# Comparing minibinder variants against an abortive phage infection protein

The target is an abortive phage infection protein from Bacillaceae, or possibly one domain of it.

Target sequence: MVELTNQEIQDILNKLRDGELEEYCVSKEDFMAFRKVLIEREDFKHFHGTAKRGGSIVYRYTKDPRS

Starting binder sequence: SEELLKQLVKSIRVDIIPKPGFIELDVFVNTEEGTKQNYFLEFEVSTPEVRRKVKKILKVLKKKLNKAKNVREVRELINKHLMKILDVLEADNQ

This is the structural model for those sequences.
Amino acid sequence: MVELTNQEIQDILNKLRDGELEEYCVSKEDFMAFRKVLIEREDFKHFHGTAKRGGSIVYRYTKDPRS
Amino acid sequence: SEELLKQLVKSIRVDIIPKPGFIELDVFVNTEEGTKQNYFLEFEVSTPEVRRKVKKILKVLKKKLNKAKNVREVRELINKHLMKILDVLEADNQ
């Protein structure tokens, strides 16, 4: 069971989209739930995840989809 | 949604792109129903050894993704191999 609800994850993604957050660090434990919500979004390709030394993933939103 | 997970893969393209200090993974999935499922990830690779380990996992993922039948399999394969990469990066202690 994830600690974050789907709605909480959607709120985080909306804040990244709107610029209220510059980035959000997702722990390894939360990653699967976070990604499941993320991949269903219409703006999904604007979210860039970077897996960092230490095993977390940092997400940012870009206005220009790189992939 | 669970309806999305059952959709059959029509085409999939997997790009593994080396960059200074990183490896980029781009996965482009089109389903028979016309839905797109695209994934973009970068992996920080601090040493040649970490780069080699991450690249090896990504190459295995690419081979398995090319055989994936539906969105569920794509999602499961990516998650499994990504967890392996996160383990590599967690153990990376320079």
């Amino acid at each position: 069971m994830v600690e974050l609800t789907n709605q909480e994850i959607q709120d985080i993604l909306n804040k990244l989209r709107d610029g209220e957050l510059e980035e959000y660090c997702v722990s390894k434990e939360d990653f699967m739930a976070f990604r499941k919500v993320l991949i269903e979004r219409e703006d999904f390709k604007h979210f860039h995840g970077t897996a960092k030394r230490g095993g977390s993933i940092v997400y940012r939103y870009t206005k220009d989809p790189r992939s | 949604s669970e309806e999305l997970l059952k959709q059959l893969v029509k085409s999939i393209r997997v790009d593994i792109i080396p960059k200074p200090g990183f490896i980029e993974l781009d996965v482009f999935v089109n389903t028979e129903e016309g839905t797109k499922q695209n994934y973009f990830l970068e992996f920080e690779v601090s040493t040649p050894e970490v780069r080699r380990k991450v690249k090896k996992i990504l190459k295995v993922l690419k081979k398995k993704l090319n055989k994936a039948k539906n969105v569920r399999e794509v999602r499961e394969l990516i998650n499994k191999h990504l967890m392996k990469i996160l383990d590599v990066l967690e153990a990376d202690n320079q």

All structures and binding outcomes described here are computed predictions, and none has been measured.

## Design 1

What happens when binder Leu41 changes to Val and Glu44 to Gly?

Result: The design ranks lower than the parent, meaning the best design so far, here the starting binder. Both positions lie in the binder's third strand. Val41 only grazes target Gly49, where leucine rests. Gly44 keeps the backbone hydrogen bond to target Ala51 but loses glutamate's salt bridge to Lys52 and hydrogen bond to the Arg53 backbone. Either change could be responsible, and neither is kept.

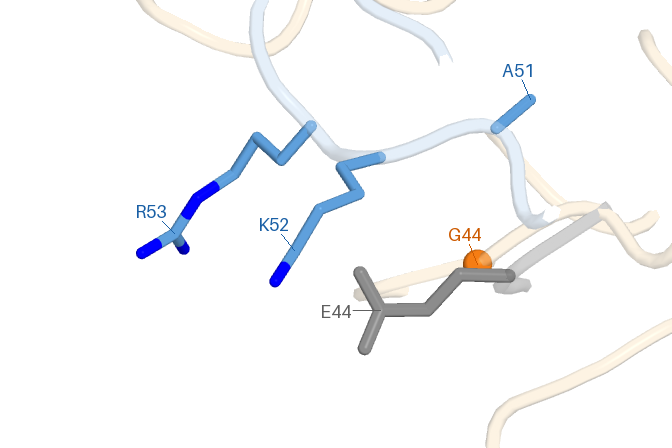
Glu44 to Gly, with the old side chain gray, the new residue orange, and target Ala51, Lys52 and Arg53 blue. Only one of the repeated predictions is pictured each time, with dashes for its possible hydrogen bonds; the text goes by what most predictions agree on, which may be fewer bonds.

## Design 2

How does Leu82 to Lys, in the binder's third helix, fare?

Result: It is predicted to diminish binding and is dropped. Leucine lies against target Phe31 and Ile57, while lysine retains only Phe31. Placing a charge on this hydrophobic patch is probably costly.

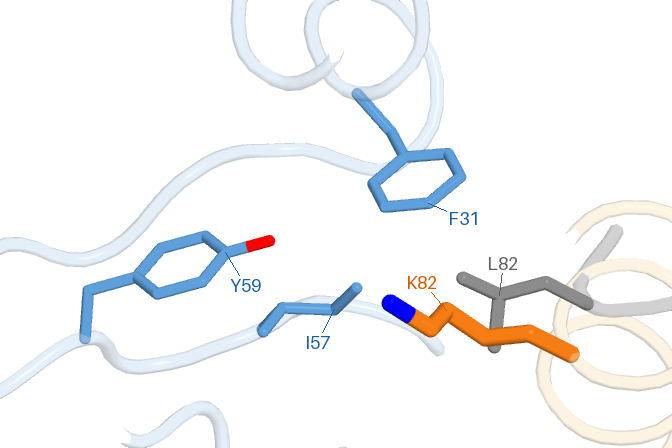
Leu82 to Lys, with target Phe31, Ile57 and Tyr59.

## Design 3

What does Leu89 to Trp do, further along that helix?

Result: The modelled interaction gets much weaker, so the parent stays. Leucine fits against target Ala51 and Lys52, and its backbone hydrogen-bonds to Gly54. With tryptophan, the binder cannot be placed reliably, suggesting that the ring is too bulky here.

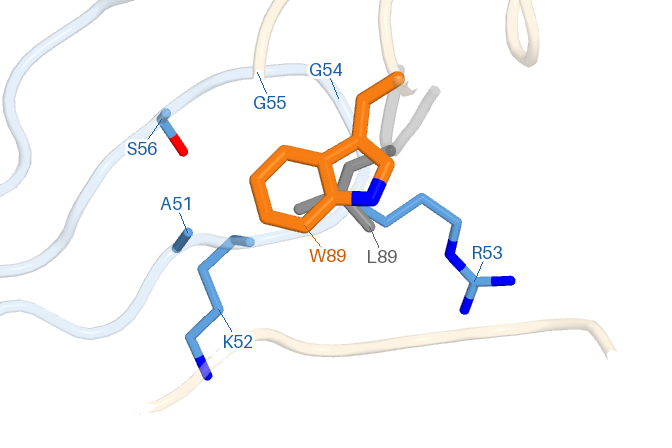
Leu89 to Trp, with target Ala51 through Ser56.

## Design 4

What follows from Glu42 to Arg in the binder's third strand?

Result: It is predicted to boost binding greatly, and this design becomes the parent. Both residues pair with the target backbone at Gly49 and Ala51 and lie against Thr50, although arginine lacks glutamate's hydrogen bond to Thr50. These contacts do not explain the gain. A positive charge may suit the wider surroundings better.

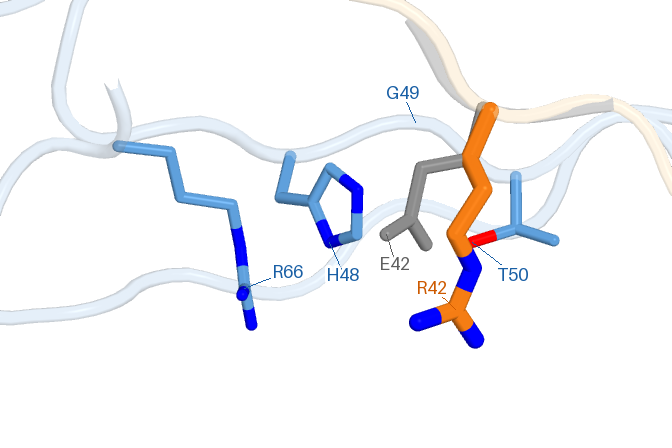
Glu42 to Arg, with target His48, Gly49, Thr50 and Arg66.

## Design 5

What if binder Arg42 changes to Lys and Asn93 to Ser?

Result: The ranking is about the same, and the parent stays. Lysine preserves the positive charge, the backbone pairing and the contact with target Thr50. At the end of the binder's third helix, residue 93 shifts from target Gly54 to Arg53. Lysine appears to be a workable substitute for arginine.

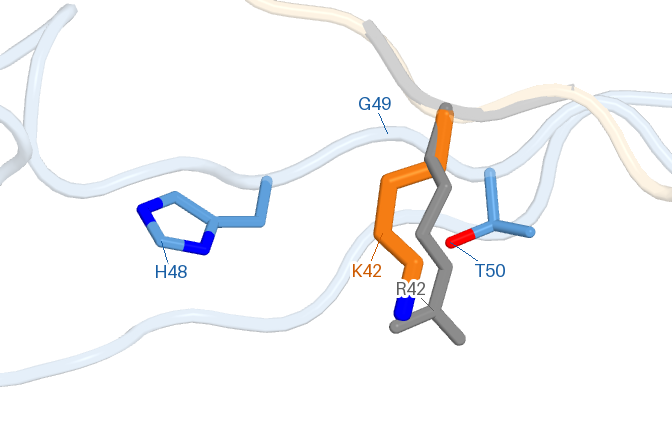
Arg42 to Lys, with target His48, Gly49 and Thr50.

## Design 6

How does the binder respond to Glu90 to Ala with Asn93 to Ser?

Result: The predicted effect is neutral, and neither change is kept. Ala90 gives up a salt bridge to target Lys28 but also removes a negative charge near target Glu29, so the two effects may cancel. Ser93 only brushes target Arg53 and Gly54.

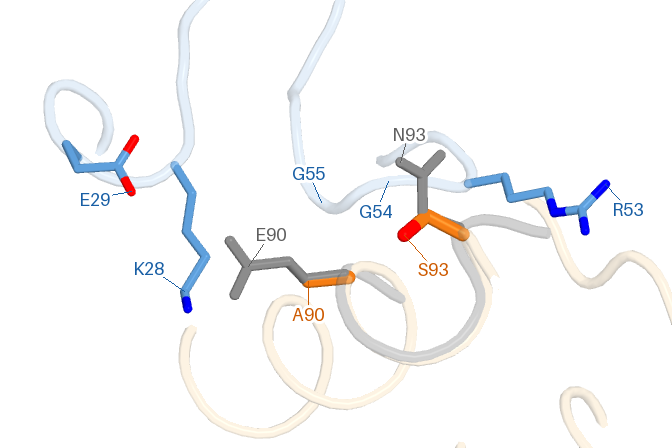
Glu90 to Ala and Asn93 to Ser, with target Lys28, Glu29, Arg53 and Gly54.

## Design 7

What about binder Leu89 to Trp combined with Asn93 to Tyr?

Result: The design ranks far lower and is dropped. In the parent, these positions contact target Ala51, Lys52 and Gly54, but the variant has no dependable bound arrangement. Tryptophan is the likely cause, since it has the same effect alone in design 3.

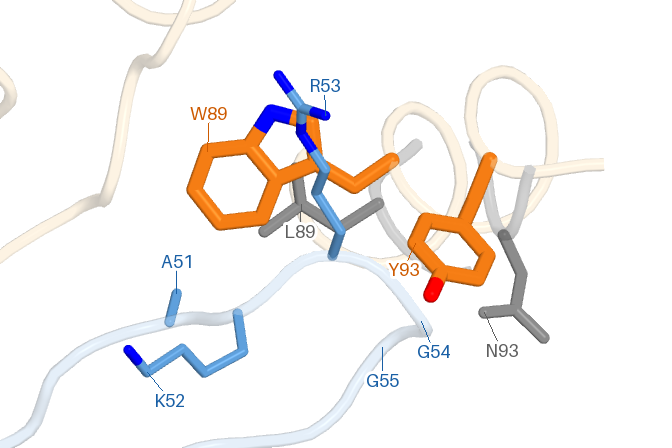
Leu89 to Trp and Asn93 to Tyr, with target Ala51 through Gly55.

## Design 8

What comes of binder Asp26 to Ser together with Leu82 to Phe?

Result: The predicted effect is negative, so the parent stays. Position 26, in the second strand, makes no consistent target contact with either side chain. Phe82 keeps leucine's contact with target Phe31 but loses Arg35. This pair cannot show which change carries the cost.

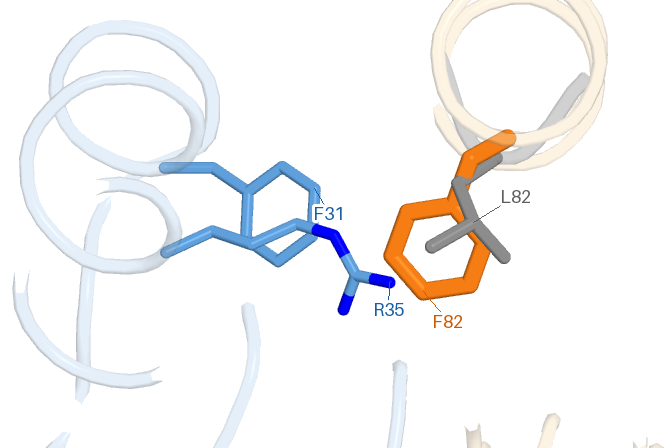
Leu82 to Phe, with target Phe31 and Arg35.

## Design 9

How do binder Glu44 to Leu and Asn79 to Gln fare together?

Result: The modelled interaction gets weaker, and both are dropped. Leu44 lies against target Thr50 and Lys52 but cannot form glutamate's salt bridge or its hydrogen bond to Arg53. In the third helix, Gln79 still touches target Met32 but loses the hydrogen bond to Arg35. Lost polar contacts at either position could explain the decline.

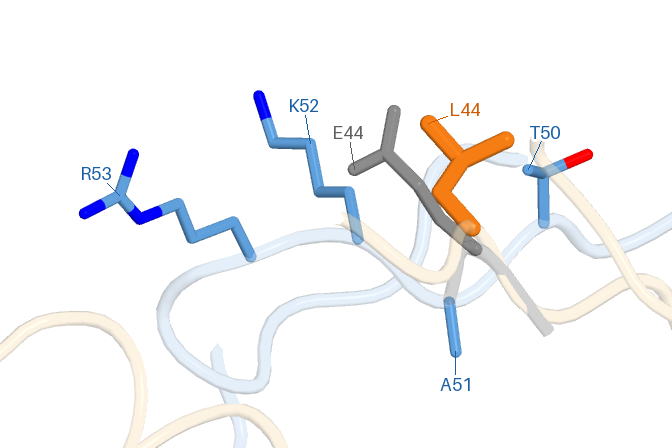
Glu44 to Leu, with target Thr50 through Arg53.

## Design 10

What does Asp92 to Trp do near the binder's C-terminus?

Result: Predicted binding holds steady, and the parent stays. Tryptophan rests against target Arg53 in place of aspartate's salt bridge, and binder Glu44 loses its salt bridge to target Lys52. The new packing may offset those losses.

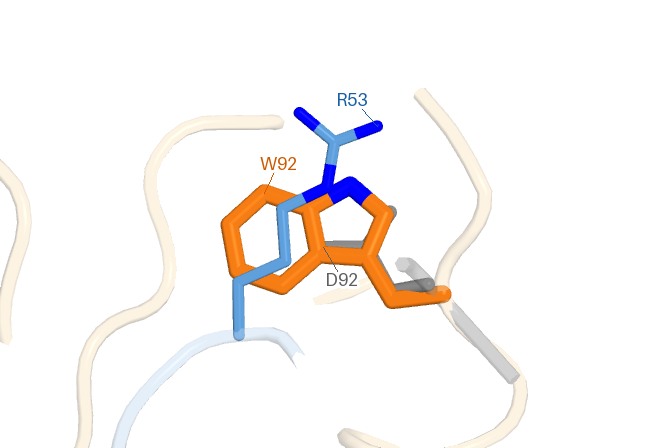
Asp92 to Trp, with target Arg53.

## Design 11

What if Phe40, in the binder's third strand, changes to Gln?

Result: The design ranks about level with the parent and is not kept. Glutamine retains the contact with target Arg66 and adds a hydrogen bond to target His48. An aromatic ring seems unnecessary here.

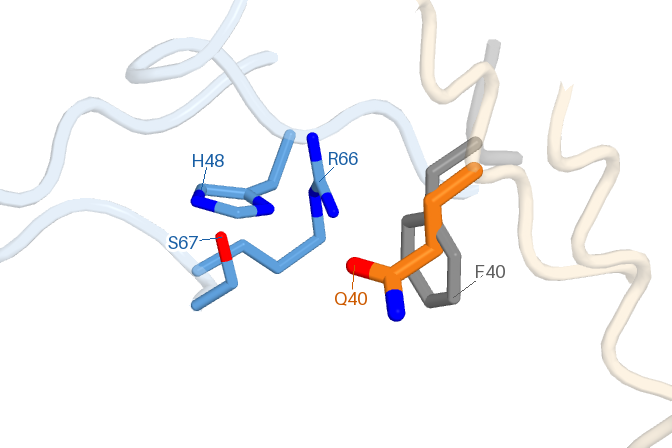
Phe40 to Gln, with target His48, Arg66 and Ser67.

## Design 12

How does Asn38 to Glu, in the same strand, compare?

Result: The modelled interaction is about as strong, and the parent stays. Asparagine skims target Phe44 and Arg66, whereas Glu38 makes a backbone hydrogen bond to target Arg35. Other contacts shift too: binder Tyr39 trades target Ile39 for Arg35, and binder Leu82 loses Arg35. The gains and losses may balance.

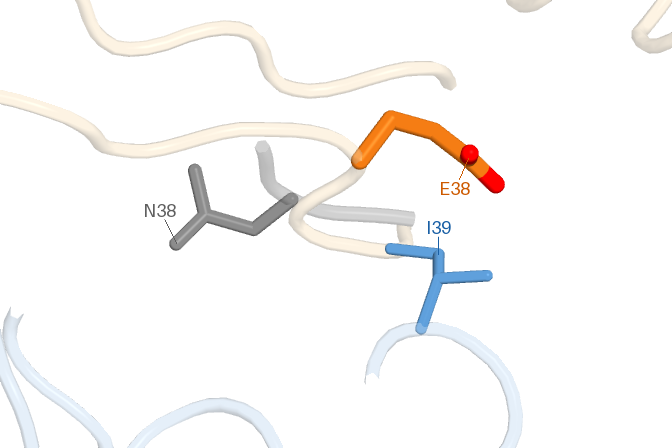
Asn38 to Glu, with target Ile39 and the old binder overlaid on the new pose.

## Design 13

What happens when binder Leu82 to Phe is paired with Asn93 to Ala?

Result: The design ranks higher and becomes the parent. Like leucine, Phe82 contacts target Phe31 and Arg35, and its ring may cover them more fully. Residue 93 moves from target Gly54 to Arg53, and alanine generally suits a helix. Neither change can take sole credit, particularly as Phe82 also appears in the lower-ranked design 8.

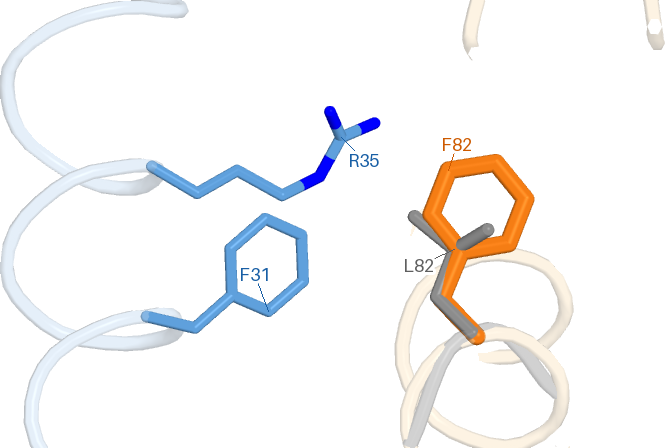
Leu82 to Phe, with target Phe31 and Arg35.

## Design 14

What is the effect of binder Ala93 to Gly?

Result: Predicted binding is essentially unchanged, and alanine stays. Without the methyl group, packing against target Arg53 fades to a light touch on Arg53 and Gly54. That packing therefore seems to contribute little.

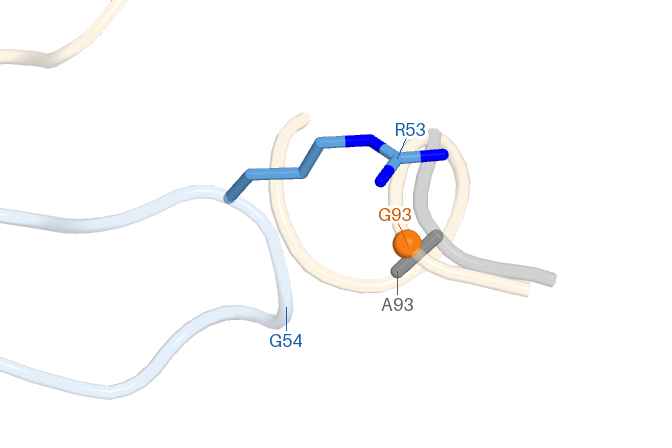
Ala93 to Gly, with target Arg53 and Gly54.

## Design 15

What does binder Arg42 to Glu do in this parent?

Result: It is predicted to diminish binding sharply, so arginine stays. Hydrogen bonds to target Gly49, Thr50 and Ala51 persist, although binder Leu41 loses target Gly49 and binder Phe82 shifts from target Arg35 to Ile57. Together with designs 4 and 5, this suggests that charge at position 42 matters beyond its direct contacts.

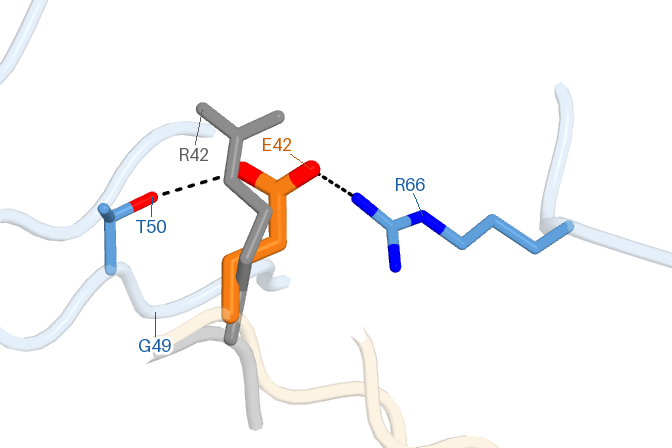
Arg42 to Glu, with target Gly49, Thr50 and Arg66.

## Design 16

How does binder Asn79 to Thr fare?

Result: It ranks lower and is dropped. Threonine keeps the contact with target Met32 and the hydrogen bond to Arg35, and even adds packing against Arg35, so the contacts leave the decline unexplained. Its branched side chain may suit this helical position poorly.

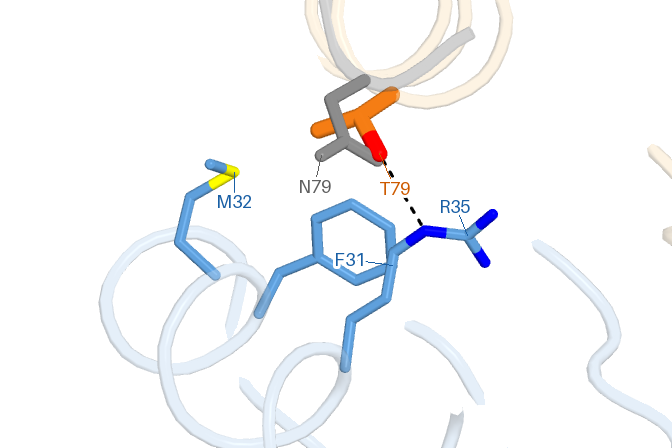
Asn79 to Thr, with target Phe31, Met32 and Arg35.

## Design 17

What follows from binder Phe43 to Tyr with Met83 to Asp?

Result: The predicted effect is strongly negative, and the parent stays. In the strand, Tyr43 loses most of phenylalanine's contact with target Ala51. In the helix, methionine lies against target Lys28 and Met32, while Asp83 scarcely reaches Phe31 and Met32. Both changes add polarity where nonpolar side chains pack, and either could be costly.

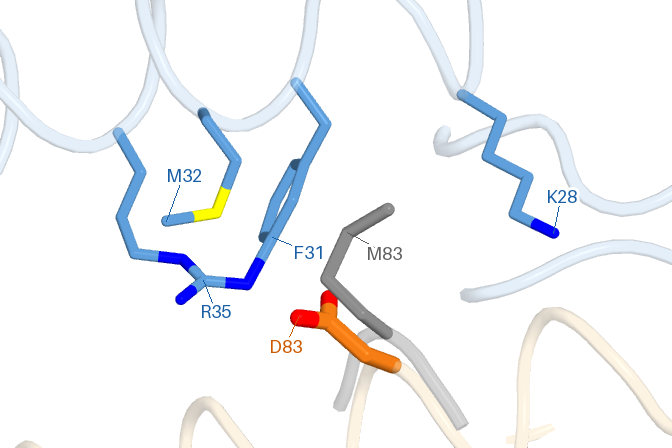
Met83 to Asp, with target Lys28, Phe31, Met32 and Arg35.

## Design 18

What if Ser46, in a binder loop, changes to Gln?

Result: The ranking hardly moves, and serine stays. Glutamine settles against target Arg53, which serine only grazes, but binder Asp92 stops packing there. One contact appears to replace another.

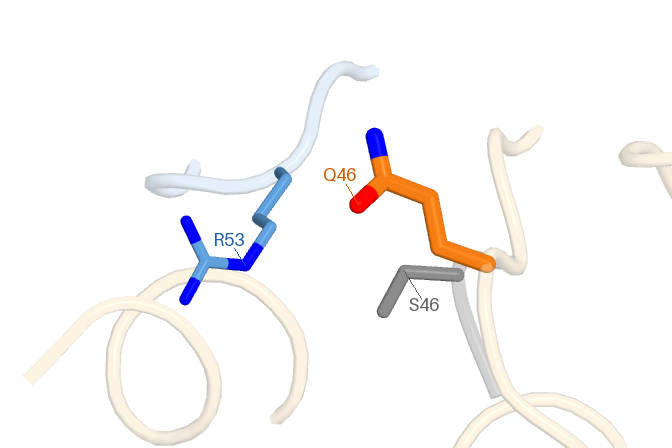
Ser46 to Gln, with target Arg53.

## The overall best design

Design 13 is the best overall and ranks far higher than the start. It carries Glu42 to Arg, Leu82 to Phe and Asn93 to Ala, and its interface is predicted with confidence.

Final binder sequence: SEELLKQLVKSIRVDIIPKPGFIELDVFVNTEEGTKQNYFLRFEVSTPEVRRKVKKILKVLKKKLNKAKNVREVRELINKHFMKILDVLEADAQ

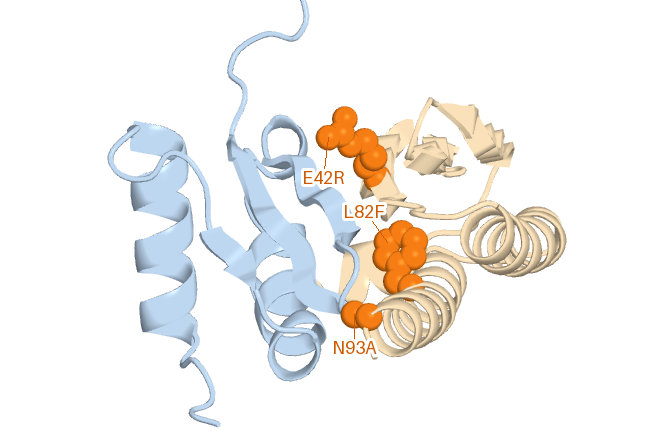
The final complex, with the target pale blue, the binder pale orange and side chains that differ from the start as orange spheres.

## What this target wants from a binder

The predictions favor a strand whose positions 42 and 44 pair with the target backbone at Gly49 and Ala51. Binder position 42 does best with a positive side chain, arginine or apparently lysine, and far worse with glutamate. Binder Leu41, Phe43 and Glu44, the last forming a salt bridge to target Lys52, seem worth keeping, though that evidence comes from paired changes.

They also favor a helix with nonpolar residues at binder positions 82, 83 and 86 around target Phe31, asparagine at 79 facing target Arg35, and leucine at 89 against target Ala51 and Lys52. Binder Phe82 is favored when paired with Ala93. Binder positions 38, 40, 46, 90, 92 and 93 appear more tolerant.

In the binder, the predictions argue against glutamate at 42, lysine at 82, threonine at 79, bulky tryptophan at 89, and added polarity at 43 and 83 together.